Scientist: The target is a SiaC family regulatory phosphoprotein domain-containing protein from Cytophagales.

Target sequence: MKNLFQAPGSYTPYVSLDQNGKFEIKGESNMEYPQQFFEPIFDWLEKFIAESKLPIQFDVKMRYYNTGTSRTLFEIFSLLEKSDSPVAVNWYASTRDTDMIDDGDGFQEDFPSLNFNVIIQREVAYE

Starting binder: MEREEEEEKEEKMEEEFILYLRYKRYLLKKFQKKLQKLSEKFIKNLKSGGDPEDVVEVFVLYAKEIRRNYLKEMREALEDFVEKEEKVEQ

In silico complex, binder last:
């Protein structure tokens, strides 16, 4: 399968899905209709989980996201739970962004089968 | 062929409903945590000598905002589930 890459846009995040199991989403997501943007990402992830036995490392570095994207992230994590291989999710949040920290803690609590790590830093690389 | 498609639709609908219920529970936990943090700030402001009438007014304002956001998130989750249900039936 080929790697999936989405360059960042005005309302859309950077996405990198590597067939070696290293995934990253970063930046900002403020799409009114996120389903179109995320549909190919779901399709790619489903295929990777079905065909690959490589461990997954998913780095999440979001400066901001709206409600629709929050729901989509929840669905992505649910999809990752189906993997037979180990899955690590690294959720990055700034020390100054308590809402992002709380969101990470919430996802960690709801996905105990994932190795979900909330990584708090003074400066997060969103770019 | 038709039976296999019907069984796949039923499995997908069950998965979507379970995911919807899990997401609602997540939203409820998020709402409760925001209210807990607001209550902690309220108590801290009173102990720091804040004017009780002002502190209560700010608390009520933020509590209404938290509730409004929660209800909005819950409504959007339901709407998303209904849309997914309609697509599966098609």
């Amino acid at each position: 399968m080929k790697n999936l890459f989405q360059a960042p846009g005005s309302y859309t995040p950077y996405v990198s899905l590597d067939q070696n199991g290293k995934f990253e989403i970063k930046g900002e997501s403020n799409m009114e209709y996120p389903q179109q943007f995320f549909e190919p990402i779901f399709d790619w992830l489903e295929k990777f989980i079905a065909e690959s036995k490589l461990p997954i490392q998913f780095d999440v570095k979001m400066r901001y996201y709206n409600t629709g994207t929050s729901r989509t992230l929840f669905e992505i994590f649910s999809l990752l739970e189906k993997s037979d291989s180990p899955v690590a999710v690294n959720w990055y949040a700034s020390t100054r962004d308590t809402d992002m920290i709380d969101d990470g803690d919430g996802f960690q609590e709801d996905f105990p089968s994932l190795n979900f790590n909330v990584i708090i830093q003074r400066e997060v690389a969103y770019e | 062929m038709e039976r296999e498609e019907e069984e796949e639709k039923e499995e997908k609908m069950e998965e979507e409903f379970i995911l919807y219920l899990r997401y609602k529970r997540y939203l409820l936990k998020k709402f409760q945590k925001k209210l807990q943090k607001l209550s902690e700030k309220f108590i801290k402001n009173l102990k720091s000598g804040g004017d009780p009438e002002d502190v209560v007014e700010v608390f009520v304002l933020y509590a209404k905002e938290i509730r409004r956001n929660y209800l909005k998130e819950m409504r959007e989750a339901l709407e998303d589930f209904v849309e997914k249900e309609e697509k599966v039936e098609q």

Colleague: All structures and outcomes here come from computation, not measurement.

Scientist: The first step changes binder lysine 29 to isoleucine and aspartate 80 to glutamate. The originals form salt bridges with target Asp110 and Arg71, respectively. Would that give me a better binder?

Colleague: No, a far worse one is predicted. Glu80 keeps its bridge while Ile29 loses contact, so the missing charge pair is the likelier cause.

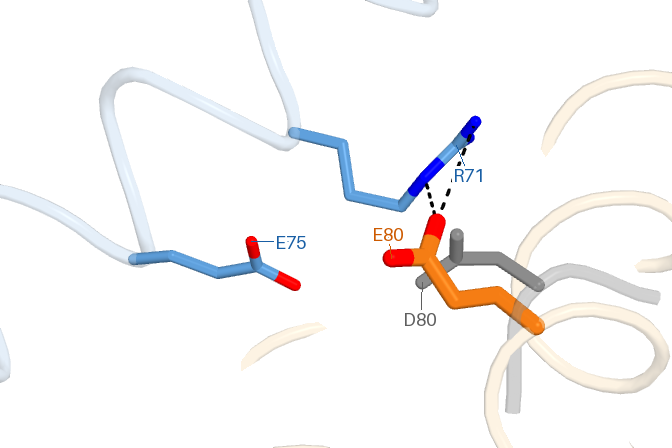
Aspartate 80 (gray) to glutamate (orange), with target Arg71 and Glu75 (blue). In every panel, a dashed line is a polar contact in that particular model; the text follows the consensus of the predictions, so the two can differ.

Scientist: Binder Arg22 touches target Phe74, Glu81 and the Asp110 backbone; binder Tyr23 rests against Arg71 and Phe74. How is binding affected by arginine 22 to leucine with tyrosine 23 to tryptophan?

Colleague: Very negatively, by prediction. The binder cannot be placed reliably, leaving no new contacts to interpret.

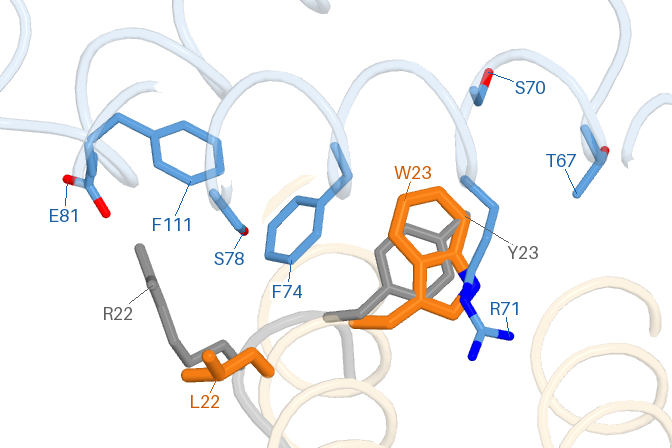
Arginine 22 to leucine and tyrosine 23 to tryptophan, with target Arg71, Phe74 and Glu81.

Scientist: Binder Lys33 grazes target Asp105, and binder Asp80 pairs with Arg71 near the target's Glu75. Tell me whether lysine 33 to arginine with aspartate 80 to serine helps or harms.

Colleague: It helps predicted binding, and this becomes the parent. Ser80 hydrogen-bonds to target Arg71, while Arg33 makes only glancing contacts. Serine may hold Arg71 without repelling Glu75, though the mutations aren't separated.

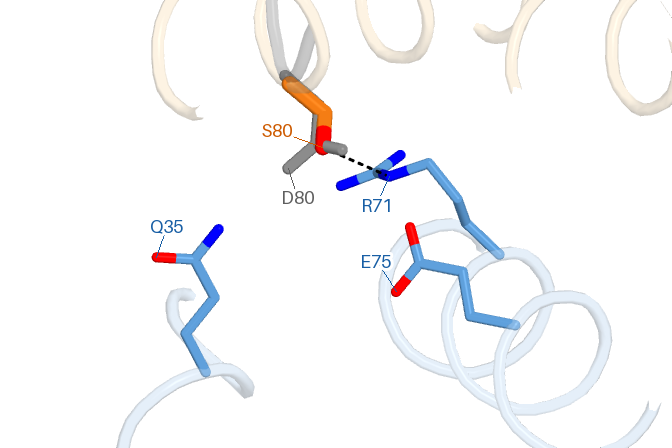
Aspartate 80 to serine, with target Arg71 and Glu75.

Scientist: Does arginine 22 to glutamine with lysine 72 to glutamate hurt? Arg22 now also touches target Phe111; Lys72 skims target Thr67.

Colleague: Yes, it hurts modelled binding. Gln22 retains only target Phe74, and binder Glu76 loses its hydrogen bond to Thr67. Shorter, neutral glutamine probably cannot replace arginine's reach and charge.

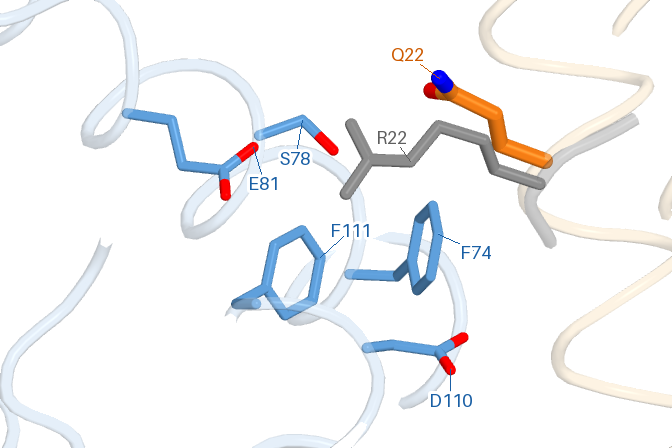
Arginine 22 to glutamine, with target Phe74, Glu81 and Phe111.

Scientist: Binder Tyr26 lies against target Phe74, Gly106, Phe107 and Asp110; binder Lys84 pairs with Glu75. Which way does affinity shift with tyrosine 26 to alanine and lysine 84 to methionine?

Colleague: Downward, by prediction. Ala26 reaches only target Phe74, and Met84 has no stable partner. Either lost packing or the lost salt bridge could be responsible.

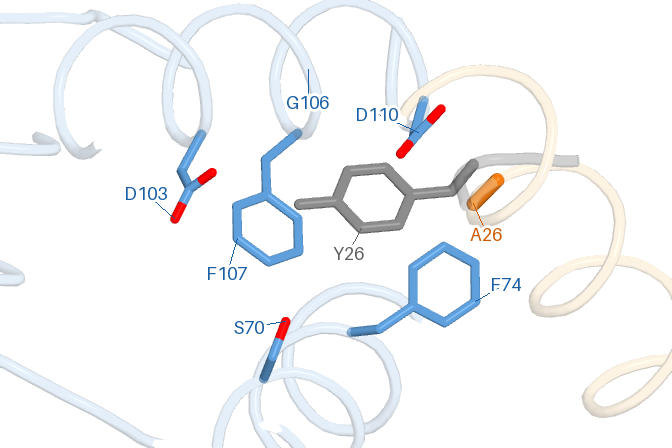
Tyrosine 26 to alanine, with target Phe74, Gly106, Phe107 and Asp110.

Scientist: Would ordering tyrosine 26 to alanine, lysine 37 to leucine and glutamate 76 to aspartate give me a better binder? Besides that ring's packing, the parent has Lys37 bridging to target Asp102 and Glu76 bonding to target Thr67.

Colleague: No, a much worse one is expected. Ala26 again keeps only Phe74, and Leu37 and Asp76 scarcely reach the target. A new bridge from binder Arg33 to Asp102 apparently cannot offset three weakened sites.

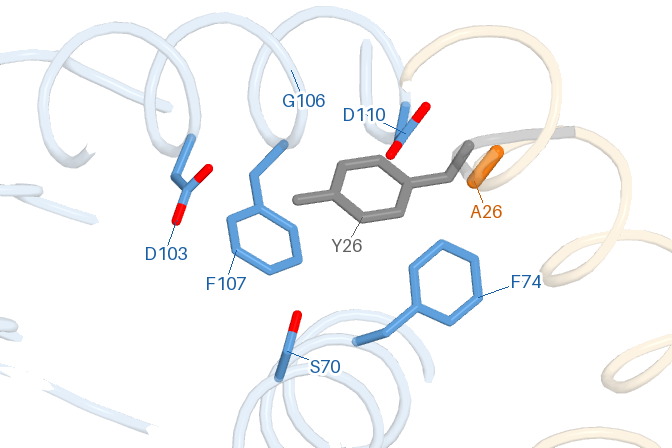
Tyrosine 26 to alanine, with target Phe74 and Phe107.

Scientist: How is binding affected by lysine 72 to glutamate, glutamate 76 to aspartate and phenylalanine 81 to tyrosine? On the binder's second helix, Lys72 grazes target Thr67, Glu76 hydrogen-bonds to it, and Phe81 has no lasting contact.

Colleague: Positively, in the predictions, making this the parent. Asp76 sits against target Thr67 and forms a salt bridge with Arg71; Glu72 and Tyr81 add no contacts. The bridge may explain the gain, but the same aspartate lacks it in the previous step, so context seems to matter.

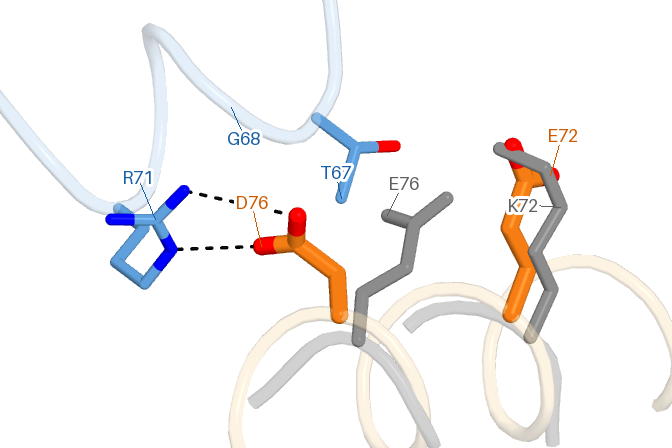
Glutamate 76 to aspartate and lysine 72 to glutamate, with target Thr67 and Arg71.

Scientist: Tell me plainly whether tyrosine 23 to glutamine with alanine 77 to isoleucine helps or harms. Tyr23 leans on target Arg71 and Phe74; Ala77 just brushes Arg71.

Colleague: It harms predicted binding greatly. Gln23 keeps only Phe74, although binder Ile77 and Asp76 now press against Arg71. Losing the aromatic ring or crowding that arginine could be the cost.

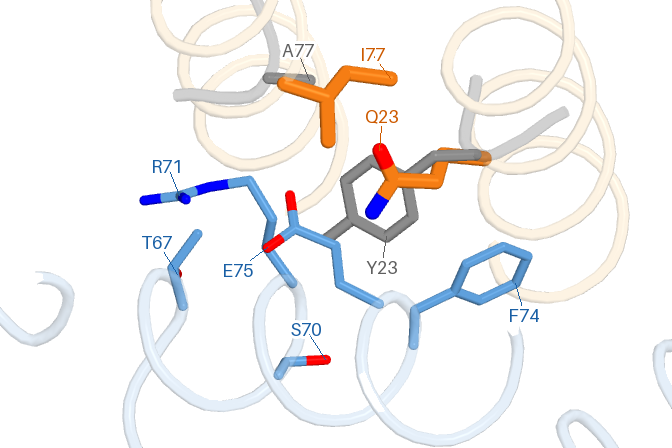
Tyrosine 23 to glutamine and alanine 77 to isoleucine, with target Arg71 and Phe74.

Scientist: Does leucine 19 to isoleucine with aspartate 76 to tyrosine hurt? Leu19 touches target Phe74, and Asp76 holds target Thr67 and Arg71.

Colleague: Yes, computed binding weakens. Ile19 hardly reaches Phe74. Tyr76 covers target Thr67, Gly68 and Arg71 without a salt bridge, and binder Ser80 loses its hydrogen bond. Added bulk seems a poor substitute.

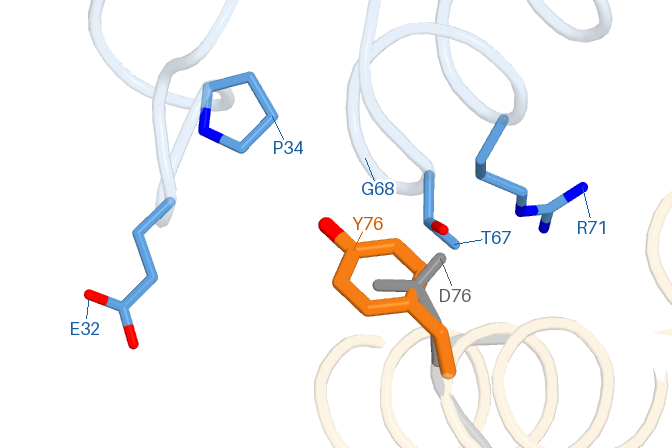
Aspartate 76 to tyrosine, with target Thr67, Gly68 and Arg71.

Scientist: Predict how affinity shifts with lysine 30 to tyrosine and aspartate 76 to asparagine. Lys30 skims target Ser70 and Asp103; Asp76 has its Arg71 bridge.

Colleague: Sharply downward, by prediction. Tyr30 only grazes Asp103, Asn76 only grazes Arg71, and binder Tyr26 and Ser80 lose some packing. Asparagine is about aspartate's size, which suggests the charge matters.

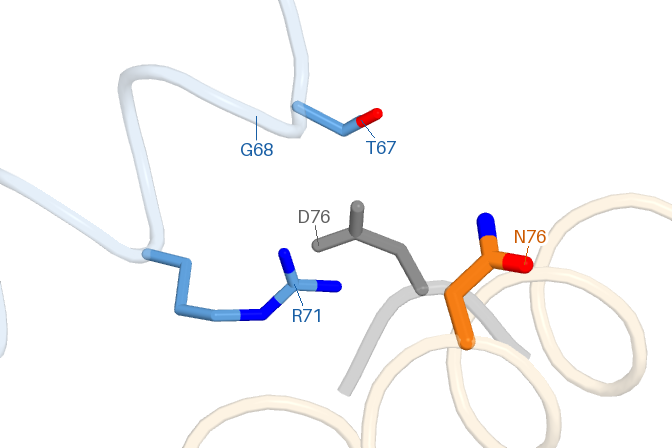
Aspartate 76 to asparagine, with target Thr67 and Arg71.

Scientist: Would tyrosine 26 to alanine with serine 80 to phenylalanine improve on the parent? Tyr26 covers the patch around target Phe107, and Ser80 hydrogen-bonds to target Arg71.

Colleague: No, it is modelled as worse. Phe80 lies against target Gln35, Arg71 and Glu75, but that apparently doesn't repay the lost hydrogen bond and Ala26's reduced packing.

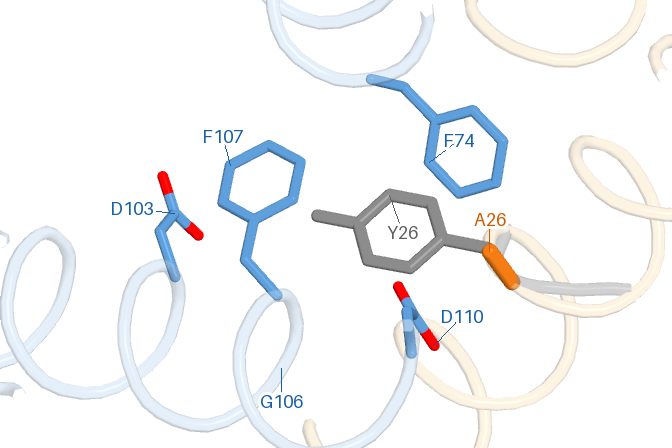
Tyrosine 26 to alanine, with target Phe74, Gly106 and Phe107.

Scientist: How is binding affected by glutamate 15 to alanine, lysine 34 to glutamate and lysine 84 to glycine? The originals pair with target Lys82, Asp99 and Glu75, respectively.

Colleague: Very negatively, as computed. All three bridges vanish, as does binder Asp76's to Arg71. Glu34 may also be repelled by the acidic surface, and glycine may loosen the helix.

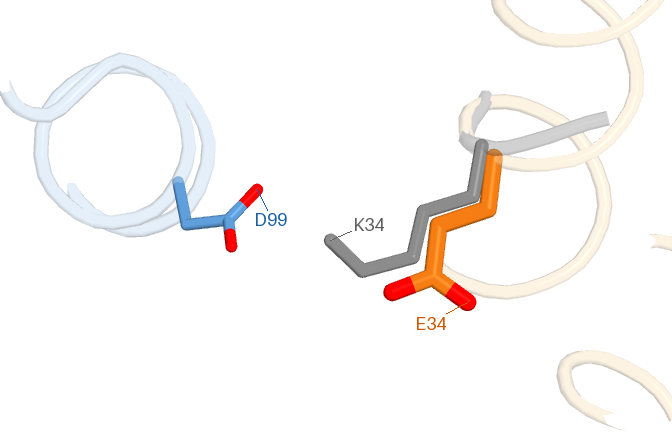
Lysine 34 to glutamate, with target Asp99.

Scientist: Tell me whether arginine 22 to histidine with aspartate 76 to threonine helps or harms. The old residues bridge to target Glu81 and Arg71.

Colleague: It harms predicted binding severely. His22 keeps only target Phe74, and Thr76 only target Thr67. Packing alone probably cannot replace the two charge pairs.

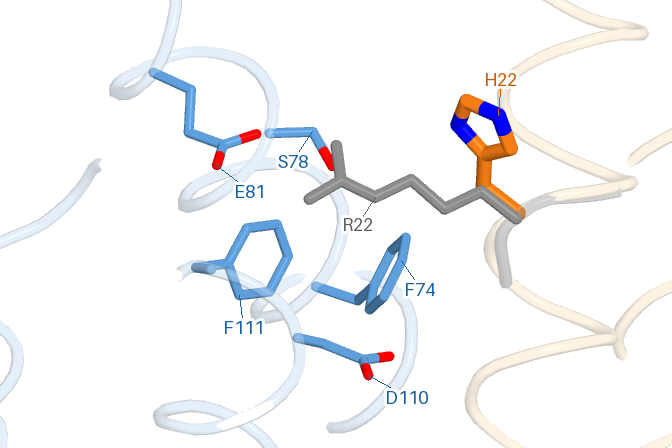
Arginine 22 to histidine, with target Phe74, Glu81 and Asp110.

Scientist: Does lysine 37 to glutamine with tyrosine 62 to glutamate hurt? Lys37 pairs with target Asp102; Tyr62 has no regular target partner.

Colleague: No, it is predicted to help, and becomes the parent. Gln37 hydrogen-bonds to Asp102, binder Arg33 and Lys34 gain bridges to it, and binder Lys30 pairs with target Asp103. That rearrangement may be the benefit, though Glu62 could contribute without a contact.

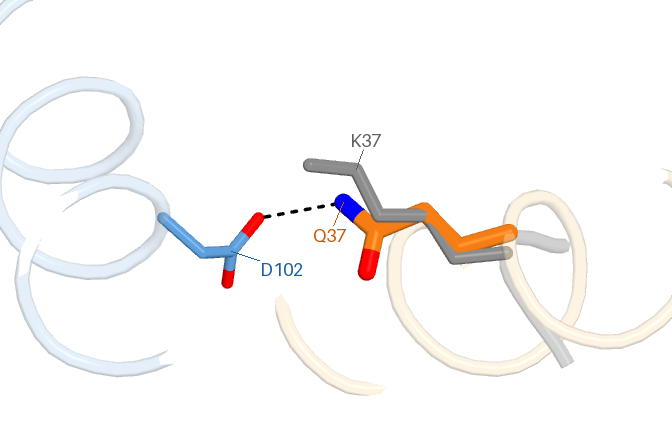
Lysine 37 to glutamine, with target Asp102.

Scientist: Which way does affinity move with glutamine 37 to leucine and asparagine 69 to arginine? Gln37 has that Asp102 bond; Asn69 holds nothing on the target.

Colleague: Downward, in the predictions. Leu37 merely brushes Asp102, and Arg69 finds no partner. A hydrophobic side chain probably suits this carboxylate poorly.

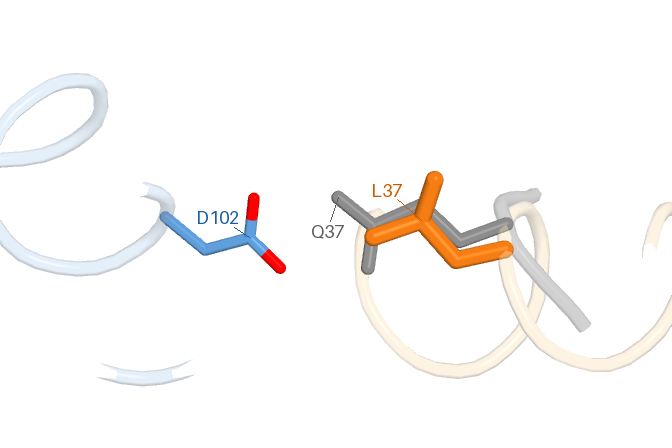
Glutamine 37 to leucine, with target Asp102.

Scientist: Would tyrosine 26 to alanine, leucine 38 to alanine and asparagine 69 to arginine give me a better binder? Only Tyr26 has firm contacts, around target Phe107.

Colleague: No, a roughly equivalent one is predicted, so the parent stays. Ala26 keeps only target Phe74, Ala38 makes no contact, and Arg69 grazes target Thr67. The contacts don't explain why losing the ring is tolerated here.

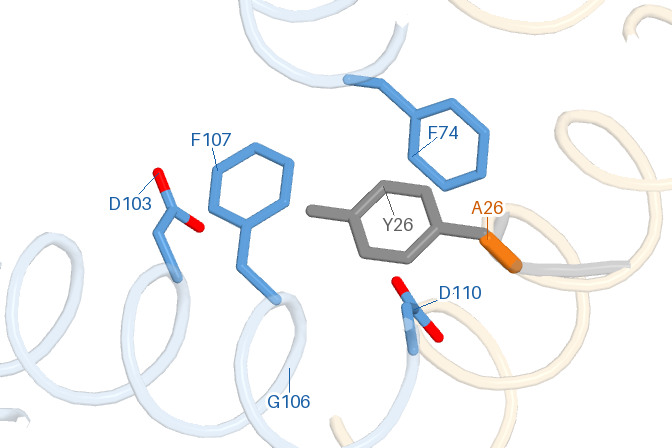
Tyrosine 26 to alanine, with target Phe74, Phe107 and Asp110.

Scientist: Which design is best overall?

Colleague: The current parent, predicted to bind far better than the start. It carries lysine 33 to arginine, lysine 37 to glutamine, tyrosine 62 to glutamate, lysine 72 to glutamate, glutamate 76 to aspartate, aspartate 80 to serine and phenylalanine 81 to tyrosine.

Final binder: MEREEEEEKEEKMEEEFILYLRYKRYLLKKFQRKLQQLSEKFIKNLKSGGDPEDVVEVFVLEAKEIRRNYLEEMRDALESYVEKEEKVEQ

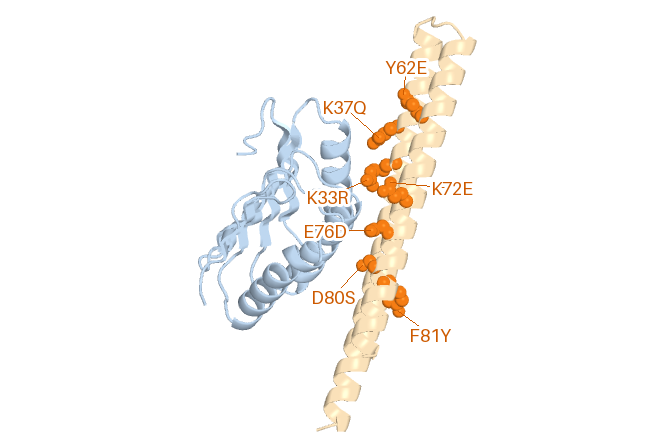
The final complex, with the target pale blue, the binder pale orange and mutated side chains as orange spheres.

Scientist: What does this target want from a binder?

Colleague: The mutations come in groups, so individual roles are inferred. On the binder's first helix, the predictions favor Leu19, Arg22, Tyr23 and Tyr26 around target Phe74, with the arginine also reaching Glu81. Tyr26 is a less certain need, since one combination tolerates alanine. They also favor positive side chains at binder positions 29, 30, 33 and 34 facing the target's aspartates, beside a neutral hydrogen-bonding residue at 37.

On the second helix, they favor a short acid at 76 and a small polar residue at 80 for target Arg71, plus lysine at 84 for target Glu75. They argue against removing the charge at binder position 22 or 76, putting leucine at 37, or stripping away the surrounding salt bridges.